# Mutating a minibinder against a uracil-DNA glycosylase family protein

The target was a uracil-DNA glycosylase family protein from Bacteroidales.

Target sequence: MSTEKHPFEPFLPKNARILFLGSFPPQEKRWCMPFYYPNWINDFWRIMGLIHFGEKDHFCLAGEKRFDERAIREFCSREGLAFYDTACEVRRLRDNASDAFLEVVTPTDIPALLDRIPECKYLVTTGQKATEVIAQTFGCAIPPIGSSTDLTIAGHPIRFWRMPSTSRAYPLHLDQKSDYYRRLF

Starting minibinder: NLQKQREQVLQEVHDISDEVEAAIYDAATDDEEFDEYFEIVFGPNSPFDRYVFALRDRKMAELDAAVAAAQ

This is the structural model for those sequences.
Amino acid sequence: MSTEKHPFEPFLPKNARILFLGSFPPQEKRWCMPFYYPNWINDFWRIMGLIHFGEKDHFCLAGEKRFDERAIREFCSREGLAFYDTACEVRRLRDNASDAFLEVVTPTDIPALLDRIPECKYLVTTGQKATEVIAQTFGCAIPPIGSSTDLTIAGHPIRFWRMPSTSRAYPLHLDQKSDYYRRLF
Amino acid sequence: NLQKQREQVLQEVHDISDEVEAAIYDAATDDEEFDEYFEIVFGPNSPFDRYVFALRDRKMAELDAAVAAAQ
């Protein structure tokens, strides 16, 4: 199986206070927008809509099964939300989107990302694979889901939060996922 | 500890759902067909959605009973 490079640039607004890290984007054929959490069936943007606007469909374009990328980018810049993933190069061991079959070829240089957003205080993983990469990379204990632990990463004091997966297949209802993610705000 | 055991239950159930999602991905020929199959299987209150949450709840109850019996 050939390797795959990360298709997105890191999204790092200068005022970023939170860095979200997933494992890797799904294949492009599953995207409804060219931005993080791009799959229509993923709950991330519905969680953000619920938390910040009281409406799960706030970032959804009605009838098109697409996310409003412009509104999302403006929101993330305004609120100081940064995005990347724990790998910049992977090998898919199956032709599907499952994190279980991702091999990390090149892990992300997280200290380099944090240098670009020096006010960032929260590092948030959005699933089990990303959490394992952080814990292994920085030698810390894995916190319980919805909980945090304090780290210092290359001189950056960071609170590491572990959050449940935003996958529709993850066995939590949308409002339960939202309750976890609300702890960040 | 109990928190780790509960997290393991969530992961076990997620692995089942993840295998089914992977099968839908492999069967679908385009995004429209994938979305159709996914909604049939994972739509709110679908038979599989209800099964997944019932399975989670049963596994949690079994864990709670085992903990109670050990005390």
């Amino acid at each position: 199986m050939s390797t795959e490079k990360h298709p997105f640039e890191p999204f790092l607004p200068k005022n970023a206070r939170i860095l979200f890290l997933g494992s890797f984007p799904p294949q492009e054929k599953r995207w409804c927008m060219p931005f993080y959490y791009p799959n229509w069936i993923n709950d991330f943007w519905r969680i953000m809509g619920l938390i910040h606007f009281g409406e799960k469909d706030h970032f959804c374009l009605a009838g098109e099964k697409r996310f409003d990328e412009r509104a999302i980018r403006e929101f993330c810049s305004r609120e100081g939300l940064a995005f990347y993933d724990t790998a910049c190069e992977v090998r898919r061991l199956r032709d599907n989107a499952s994190d279980a079959f991702l091999e990390v070829v090149t892990p992300t240089d997280i200290p380099a990302l944090l240098d670009r957003i020096p006010e960032c205080k929260y590092l948030v993983t959005t699933g089990q694979k990303a959490t394992e990469v952080i814990a292994q990379t920085f030698g810390c204990a894995i916190p319980p889901i919805g909980s945090s632990t304090d780290l210092t990463i290359a001189g950056h004091p960071i609170r590491f939060w572990r959050m449940p997966s935003t996958s529709r297949a993850y066995p939590l209802h949308l409002d339960q996922k939202s309750d976890y993610y609300r702890r960040l705000f | 500890n109990l928190q780790k055991q509960r997290e393991q239950v969530l992961q076990e159930v997620h692995d089942i759902s993840d295998e089914v999602e992977a099968a839908i991905y492999d069967a679908a020929t385009d995004d429209e067909e994938f979305d159709e199959y996914f909604e049939i299987v994972f739509g709110p209150n679908s038979p599989f959605d209800r099964y997944v949450f019932a399975l989670r709840d049963r596994k949690m109850a079994e864990l709670d009973a085992a903990v109670a019996a050990a005390q």

All structures and binding effects here were computed, not measured, so they may be mistaken.

## 1. Mutant L10F+F34V

The predicted binding outcome for L10F+F34V, compared with the starting design, was a wash. In the binder's first helix, Leu10 had only grazed target Tyr170 and Pro171, while the larger Phe10 rested against target Leu172. In the second helix, Val34 kept the contact Phe34 had made with target Arg30.

Elsewhere, binder Glu39 gained a salt bridge to target Arg168, but binder Glu7 lost its hold on target Ile145. Trades like these may have cancelled out, and the starting design remained the running best.

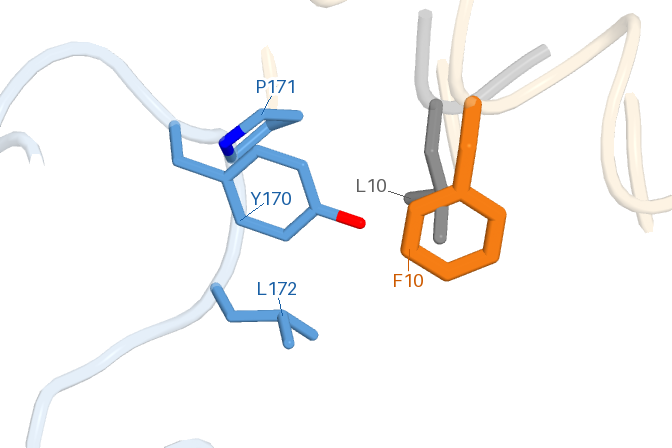
L10F beside target Tyr170, Pro171 and Leu172, with the old side chain in gray, the new one in orange and target residues in blue. Dashes in these pictures mark polar contacts in a single prediction; the description keeps to bonds found in a majority of the models.

## 2. Mutant Y25H

Applied to the running best, Y25H was predicted to be binding-neutral. Tyr25, in the binder's first helix, had lain against target Lys29, Arg30, Asp95 and Asn96. The smaller histidine engaged only Asp95, hydrogen bonding to both its backbone and its side chain. The new bonds plausibly just made up for the lost breadth of contact, and Tyr25 stayed.

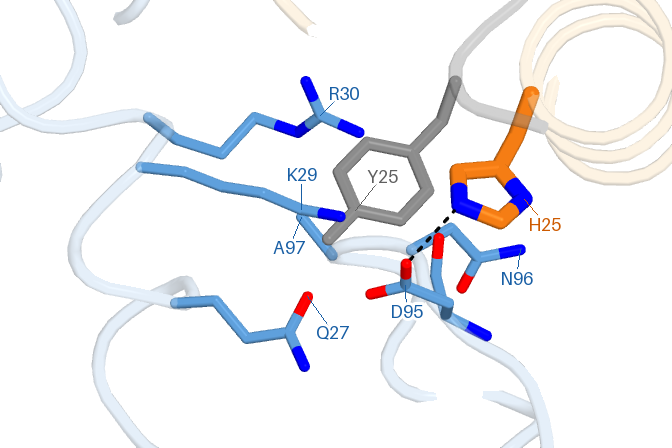
Y25H among target Lys29, Arg30, Asp95 and Asn96.

## 3. Mutant F34Y

For the F34Y mutant, the computed verdict was an equivalent binder. Binder Phe34 had leaned on target Arg30, whereas tyrosine only brushed it. Together with the earlier valine, this suggested that little depended on the exact fit at this second-helix position. The mutation was dropped.

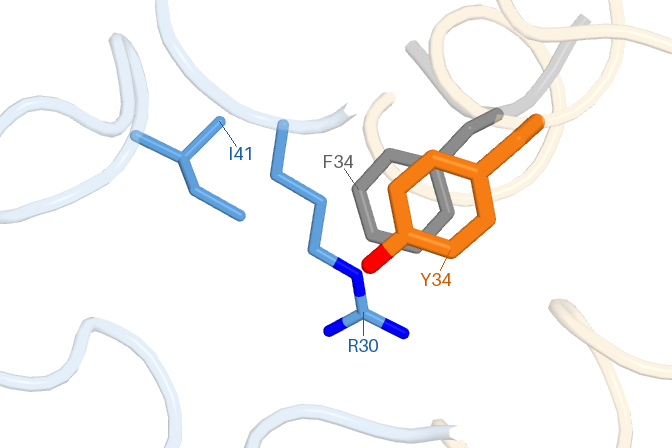
F34Y near target Arg30 and Ile41.

## 4. Mutant H14I

H14I versus the running best came out equivalent in predicted binding. His14, midway along the binder's first helix, had touched Ala169, Tyr170 and Pro171 in a target loop. Isoleucine kept only the last two, and packing also lapsed between binder Ser17 and target Ala169 and between binder Glu7 and target Ile145. A more hydrophobic side chain may have offset the smaller footprint, but it was not carried forward.

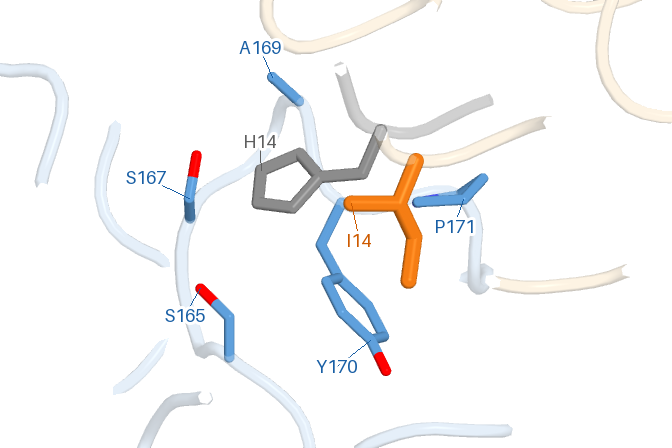
H14I facing target Ser165, Ser167, Ala169, Tyr170 and Pro171.

## 5. Mutant E7A

With the running best as the point of comparison, the predicted outcome for E7A was a loss. Glu7, early in the binder's first helix, had formed a salt bridge with target Arg162, hydrogen bonded to the backbone of target Ile145 and nestled against that residue.

The mutant could not be placed reliably on the target, so its contacts were unknown. Alanine's methyl group can make neither polar interaction, which was the likely problem. Glu7 was retained.

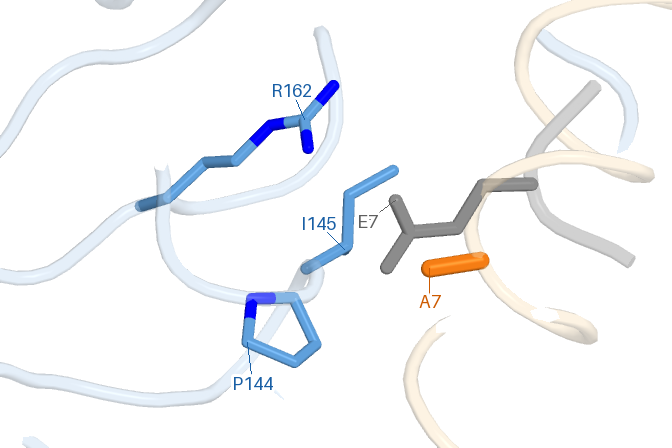
E7A with target Pro144, Ile145 and Arg162.

## 6. Mutant D18E

Applied to the running best, D18E favored binding in the model. Binder Asp18, in the first helix, had hydrogen bonded to target Ser98. Glutamate kept that bond and the negative charge, and its longer side chain also settled against the serine.

A salt bridge appeared between binder Asp49 and target Arg168 as well, so the benefit may not have been purely local. This mutant became the running best.

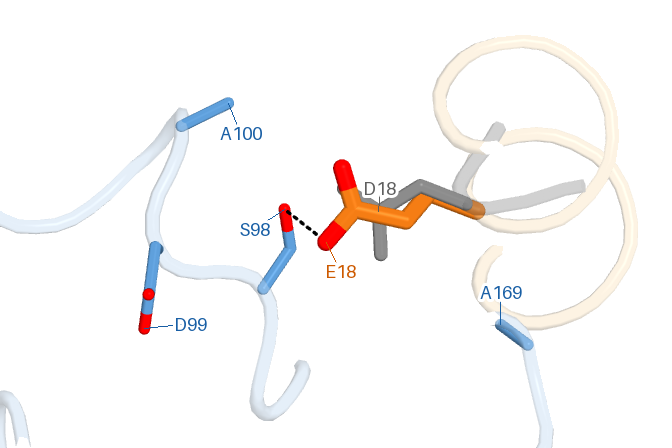
D18E beside target Ser98, Asp99, Ala100 and Ala169.

## 7. Mutant E7R

The predicted verdict on E7R was a severely impaired binder. No dependable bound arrangement emerged to compare with binder Glu7's contacts to target Ile145 and Arg162. Arginine would put a positive charge next to Arg162, and turning attraction into repulsion could explain why it fared worse than alanine, which merely removed the charge. The mutation was discarded.

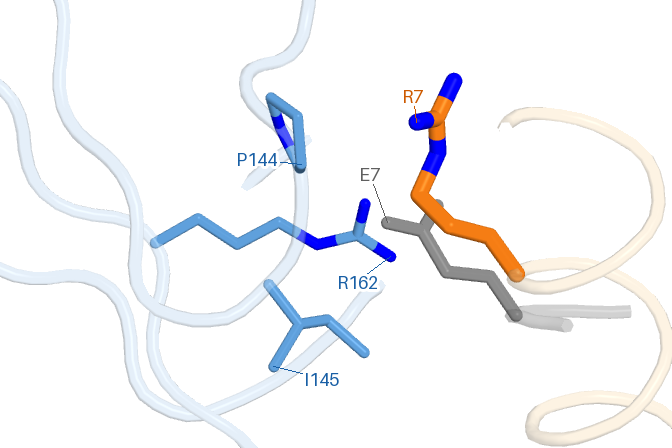
E7R with target Pro144, Ile145 and Arg162.

## 8. Mutant R56Y

R56Y versus the running best was predicted to bind more weakly. From the binder's third helix, Arg56 had donated a hydrogen bond to the backbone of target Pro171. Tyrosine found no lasting contact, probably because its rigid ring could not reach the carbonyl as a long, flexible arginine could.

Contacts also shuffled around target Ala169, and binder Glu18 and Ala22 lost their packing against target Ser98 and Asn96, respectively. Arg56 stayed.

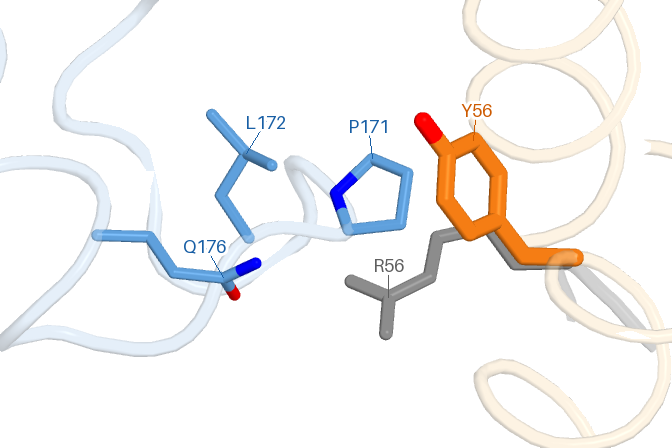
R56Y near target Pro171, Leu172 and Gln176.

## 9. Mutant E7D

The computed binding outcome for E7D, relative to the running best, was a gain. Binder Asp7 did everything glutamate had done, keeping the salt bridge to target Arg162 along with the backbone hydrogen bond and packing at target Ile145.

Elsewhere, binder Glu19 met target Phe101 and binder Phe42 met target Ala169, while binder Leu10 drew away from target Tyr170 and Pro171 and binder Asp49 lost its salt bridge. The shorter acid may have seated the helix a little differently, although these mixed changes did not clearly explain the gain. E7D joined D18E in the running best.

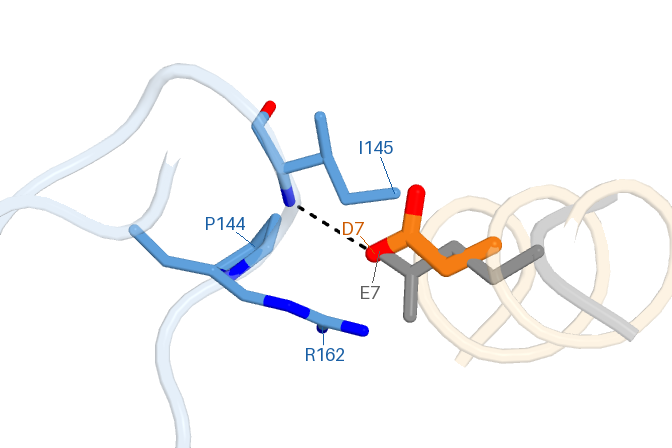
E7D with target Pro144, Ile145 and Arg162.

## 10. Mutant A22Q

Added to the running best, A22Q was modelled as binding-neutral. Binder Ala22, in the first helix, had simply touched target Asn96. Glutamine kept that contact and added hydrogen bonds to Asn96 and the backbone of target Asp95, while binder Glu19 parted from target Phe101. Polar groups give up bonds to water when they pair, which may be why the additions brought no net benefit. Ala22 stayed.

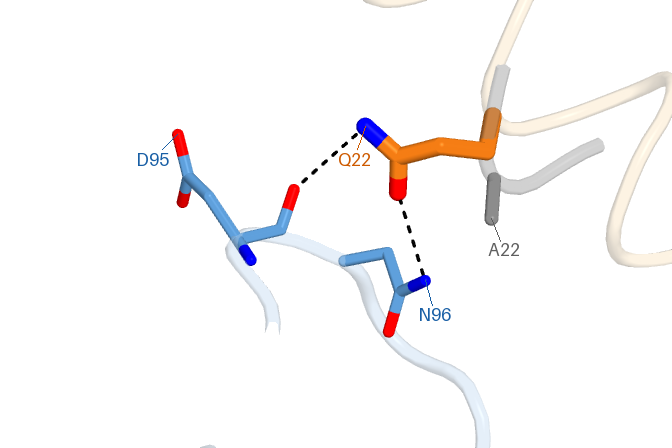
A22Q beside target Asp95 and Asn96.

## 11. Mutant E19W

For E19W, the predicted verdict was an impaired binder. Glu19, in the binder's first helix, had combined a salt bridge to target Arg94 with contact to target Phe101. Tryptophan kept only the Phe101 contact. A large aromatic surface apparently could not replace the charge pair, and the mutation was dropped.

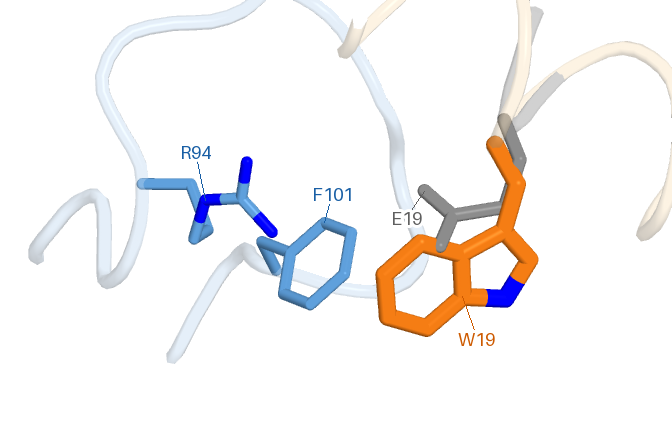
E19W near target Arg94 and Phe101.

## 12. Mutant E18Y+R56S

E18Y+R56S versus the running best was far weaker in predicted binding. Binder Glu18 had hydrogen bonded to and rested on target Ser98, despite the like charge of target Asp99 nearby, and binder Arg56 had bonded to the backbone of target Pro171.

The mutant's position on the target was too uncertain to read contacts from. Disturbing two separate polar anchors was a plausible cause, but neither mutation was tried alone, so the blame could not be divided. Neither was kept.

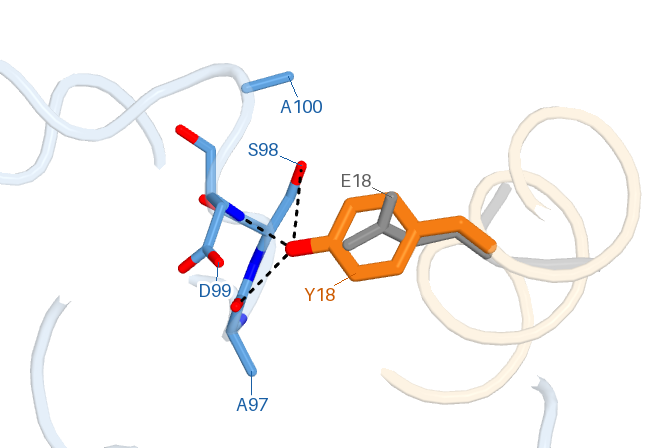
E18Y with target Ala97, Ser98, Asp99 and Ala100.

## 13. Mutant D35N

Against the running best, the predicted outcome for D35N was a large gain. Asp35, in the binder's second helix, had made only glancing contact with target Lys65. Asn35 lay against target Trp40, and nearby binder Asp31 gained a backbone-to-backbone hydrogen bond with target Lys29 and contact with target Arg30.

Asparagine is about the size of aspartate but uncharged, so it costs less to withdraw from water beside an aromatic ring. That may have let this end of the helix sit closer. D35N was carried forward with E7D and D18E.

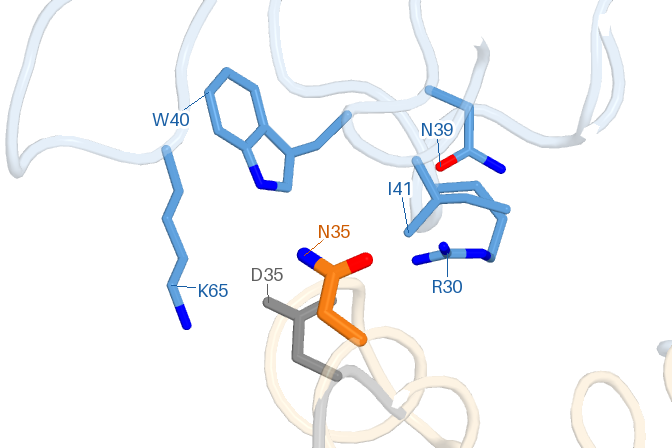
D35N among target Arg30, Asn39, Trp40, Ile41 and Lys65.

## 14. Mutant K4L+H14F

Applied to the running best, K4L+H14F was predicted to favor binding. At the start of the binder's first helix, Lys4 had lacked a stable partner, whereas Leu4 lay against target Pro144. Binder Phe14 kept histidine's contacts with target Ala169, Tyr170 and Pro171 and extended to Ser165 and Ser167, wider coverage than isoleucine had managed.

Binder Leu10 also regained target Tyr170 and Pro171, though binder Ser17 lost a hydrogen bond to the backbone of target Ala169. Better nonpolar packing probably helped, but either mutation or both could have been responsible. Both entered the running best.

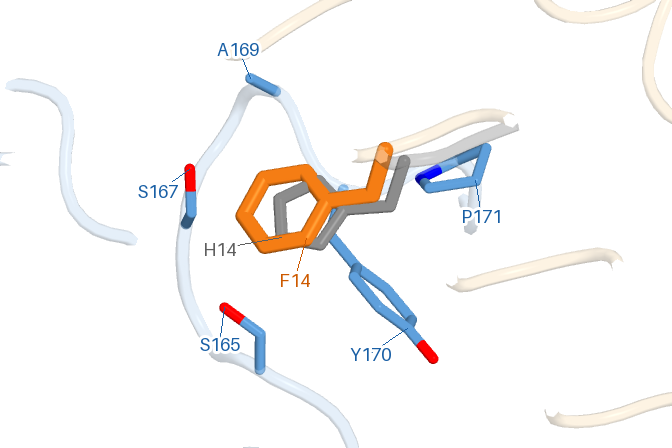
H14F facing target Ser165, Ser167, Ala169, Tyr170 and Pro171.

## 15. Mutant D30Q+E39Y

The computed verdict on D30Q+E39Y was a greatly impaired binder. Asp30, in a binder loop, had skimmed target Lys29 and Arg30, and glutamine held no consistent contact. In the second helix, binder Glu39 had formed a salt bridge with target Arg168, whereas Tyr39 lay against target Trp40 and Lys65.

Among other shifts, binder Phe14 lost target Pro171 and binder Phe34 lost target Ile41. Both mutations removed an acid near positive target residues, so poorer charge matching was a reasonable suspect. The pair was discarded.

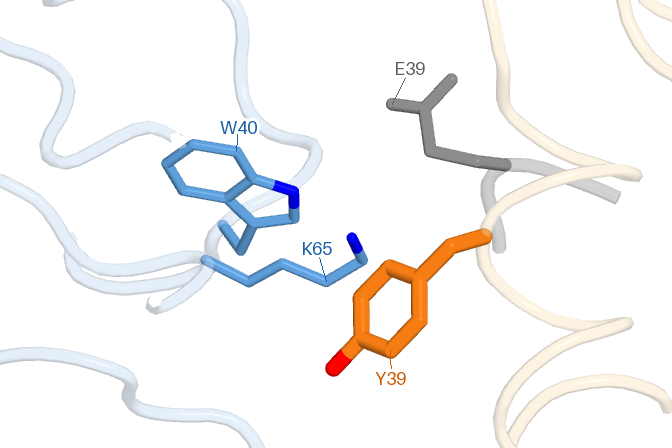
E39Y near target Trp40 and Lys65, with the old binder laid onto the new pose.

## 16. Mutant L10Y+F53H

L10Y+F53H versus the running best was predicted to bind far more weakly. Binder Tyr10 touched the same target residues as leucine: Tyr170, Pro171 and Leu172. In the third helix, binder Phe53 had covered target Pro171, Leu172 and His173, while histidine lost Leu172 and added a hydrogen bond to His173.

Farther away, binder Asp31 and Asn35 lost their packing against target Arg30 and Trp40, respectively. Extra polar groups may have suited the largely nonpolar patch around Pro171 poorly, though neither mutation's share was isolated. Neither was kept.

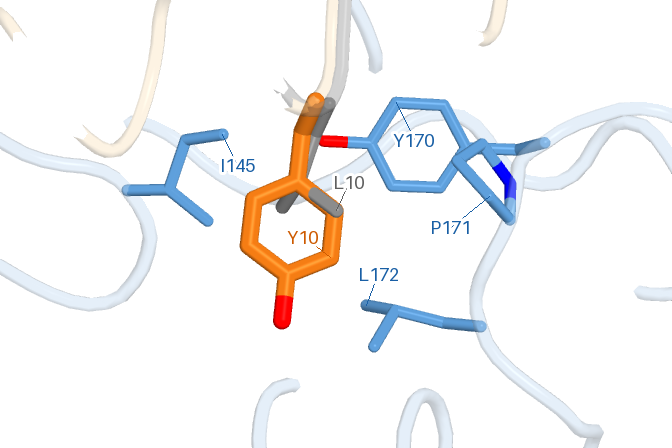
L10Y beside target Ile145, Tyr170, Pro171 and Leu172.

## 17. Mutant E39Y

The predicted outcome for E39Y alone, compared with the running best, was a loss. Binder Tyr39 touched target Ile41 this time, and the salt bridge to target Arg168 was again gone, which suggested that the charge pair was worth more than the new packing. The loss was smaller than with D30Q+E39Y, implying that D30Q had added to the damage there. Glu39 stayed.

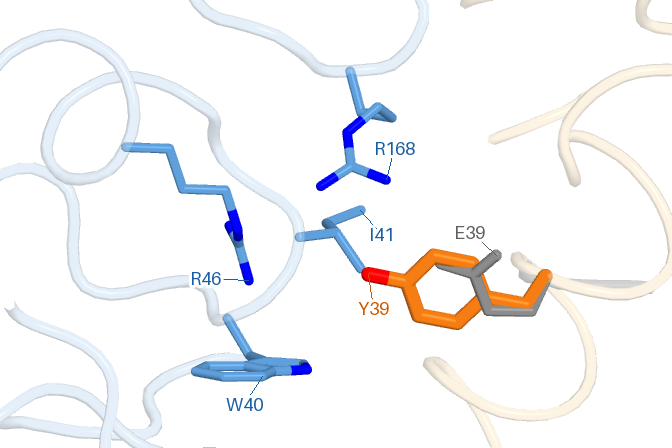
E39Y among target Trp40, Ile41, Arg46 and Arg168.

## The final design

The best design overall was mutant 14, carrying K4L+E7D+H14F+D18E+D35N. It was predicted to bind far better than the starting design, and its interface was modelled with confidence.

Final sequence: NLQLQRDQVLQEVFDISEEVEAAIYDAATDDEEFNEYFEIVFGPNSPFDRYVFALRDRKMAELDAAVAAAQ

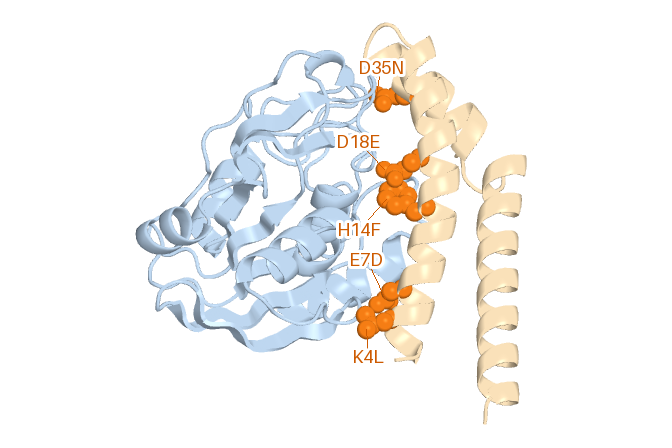
The final complex, with the target in pale blue, the binder in pale orange and side chains that differ from the start as orange spheres.

## What this target wants from a binder

The predictions favored binder acids facing the target's arginines: Asp7 at Arg162, Glu19 at Arg94 and Glu39 at Arg168. Length mattered too, with aspartate preferred at binder position 7 and glutamate at position 18, opposite target Ser98. Beside target Trp40, neutral Asn35 was strongly preferred to an acid.

Around the target's Pro171 loop, they favored nonpolar cover from binder Leu10, Phe14 and Phe53, with binder Arg56 bonding to the loop's backbone. Phe14 was favored as a pair with binder Leu4, which sat on target Pro144. The substitutions tried at binder positions 22, 25 and 34 made little difference, even when they added hydrogen bonds.

By these predictions, the changes to avoid were removing or reversing the charge at binder position 7, trading Glu19, Glu39 or Arg56 for an aromatic residue, and making positions 10 and 53 more polar together.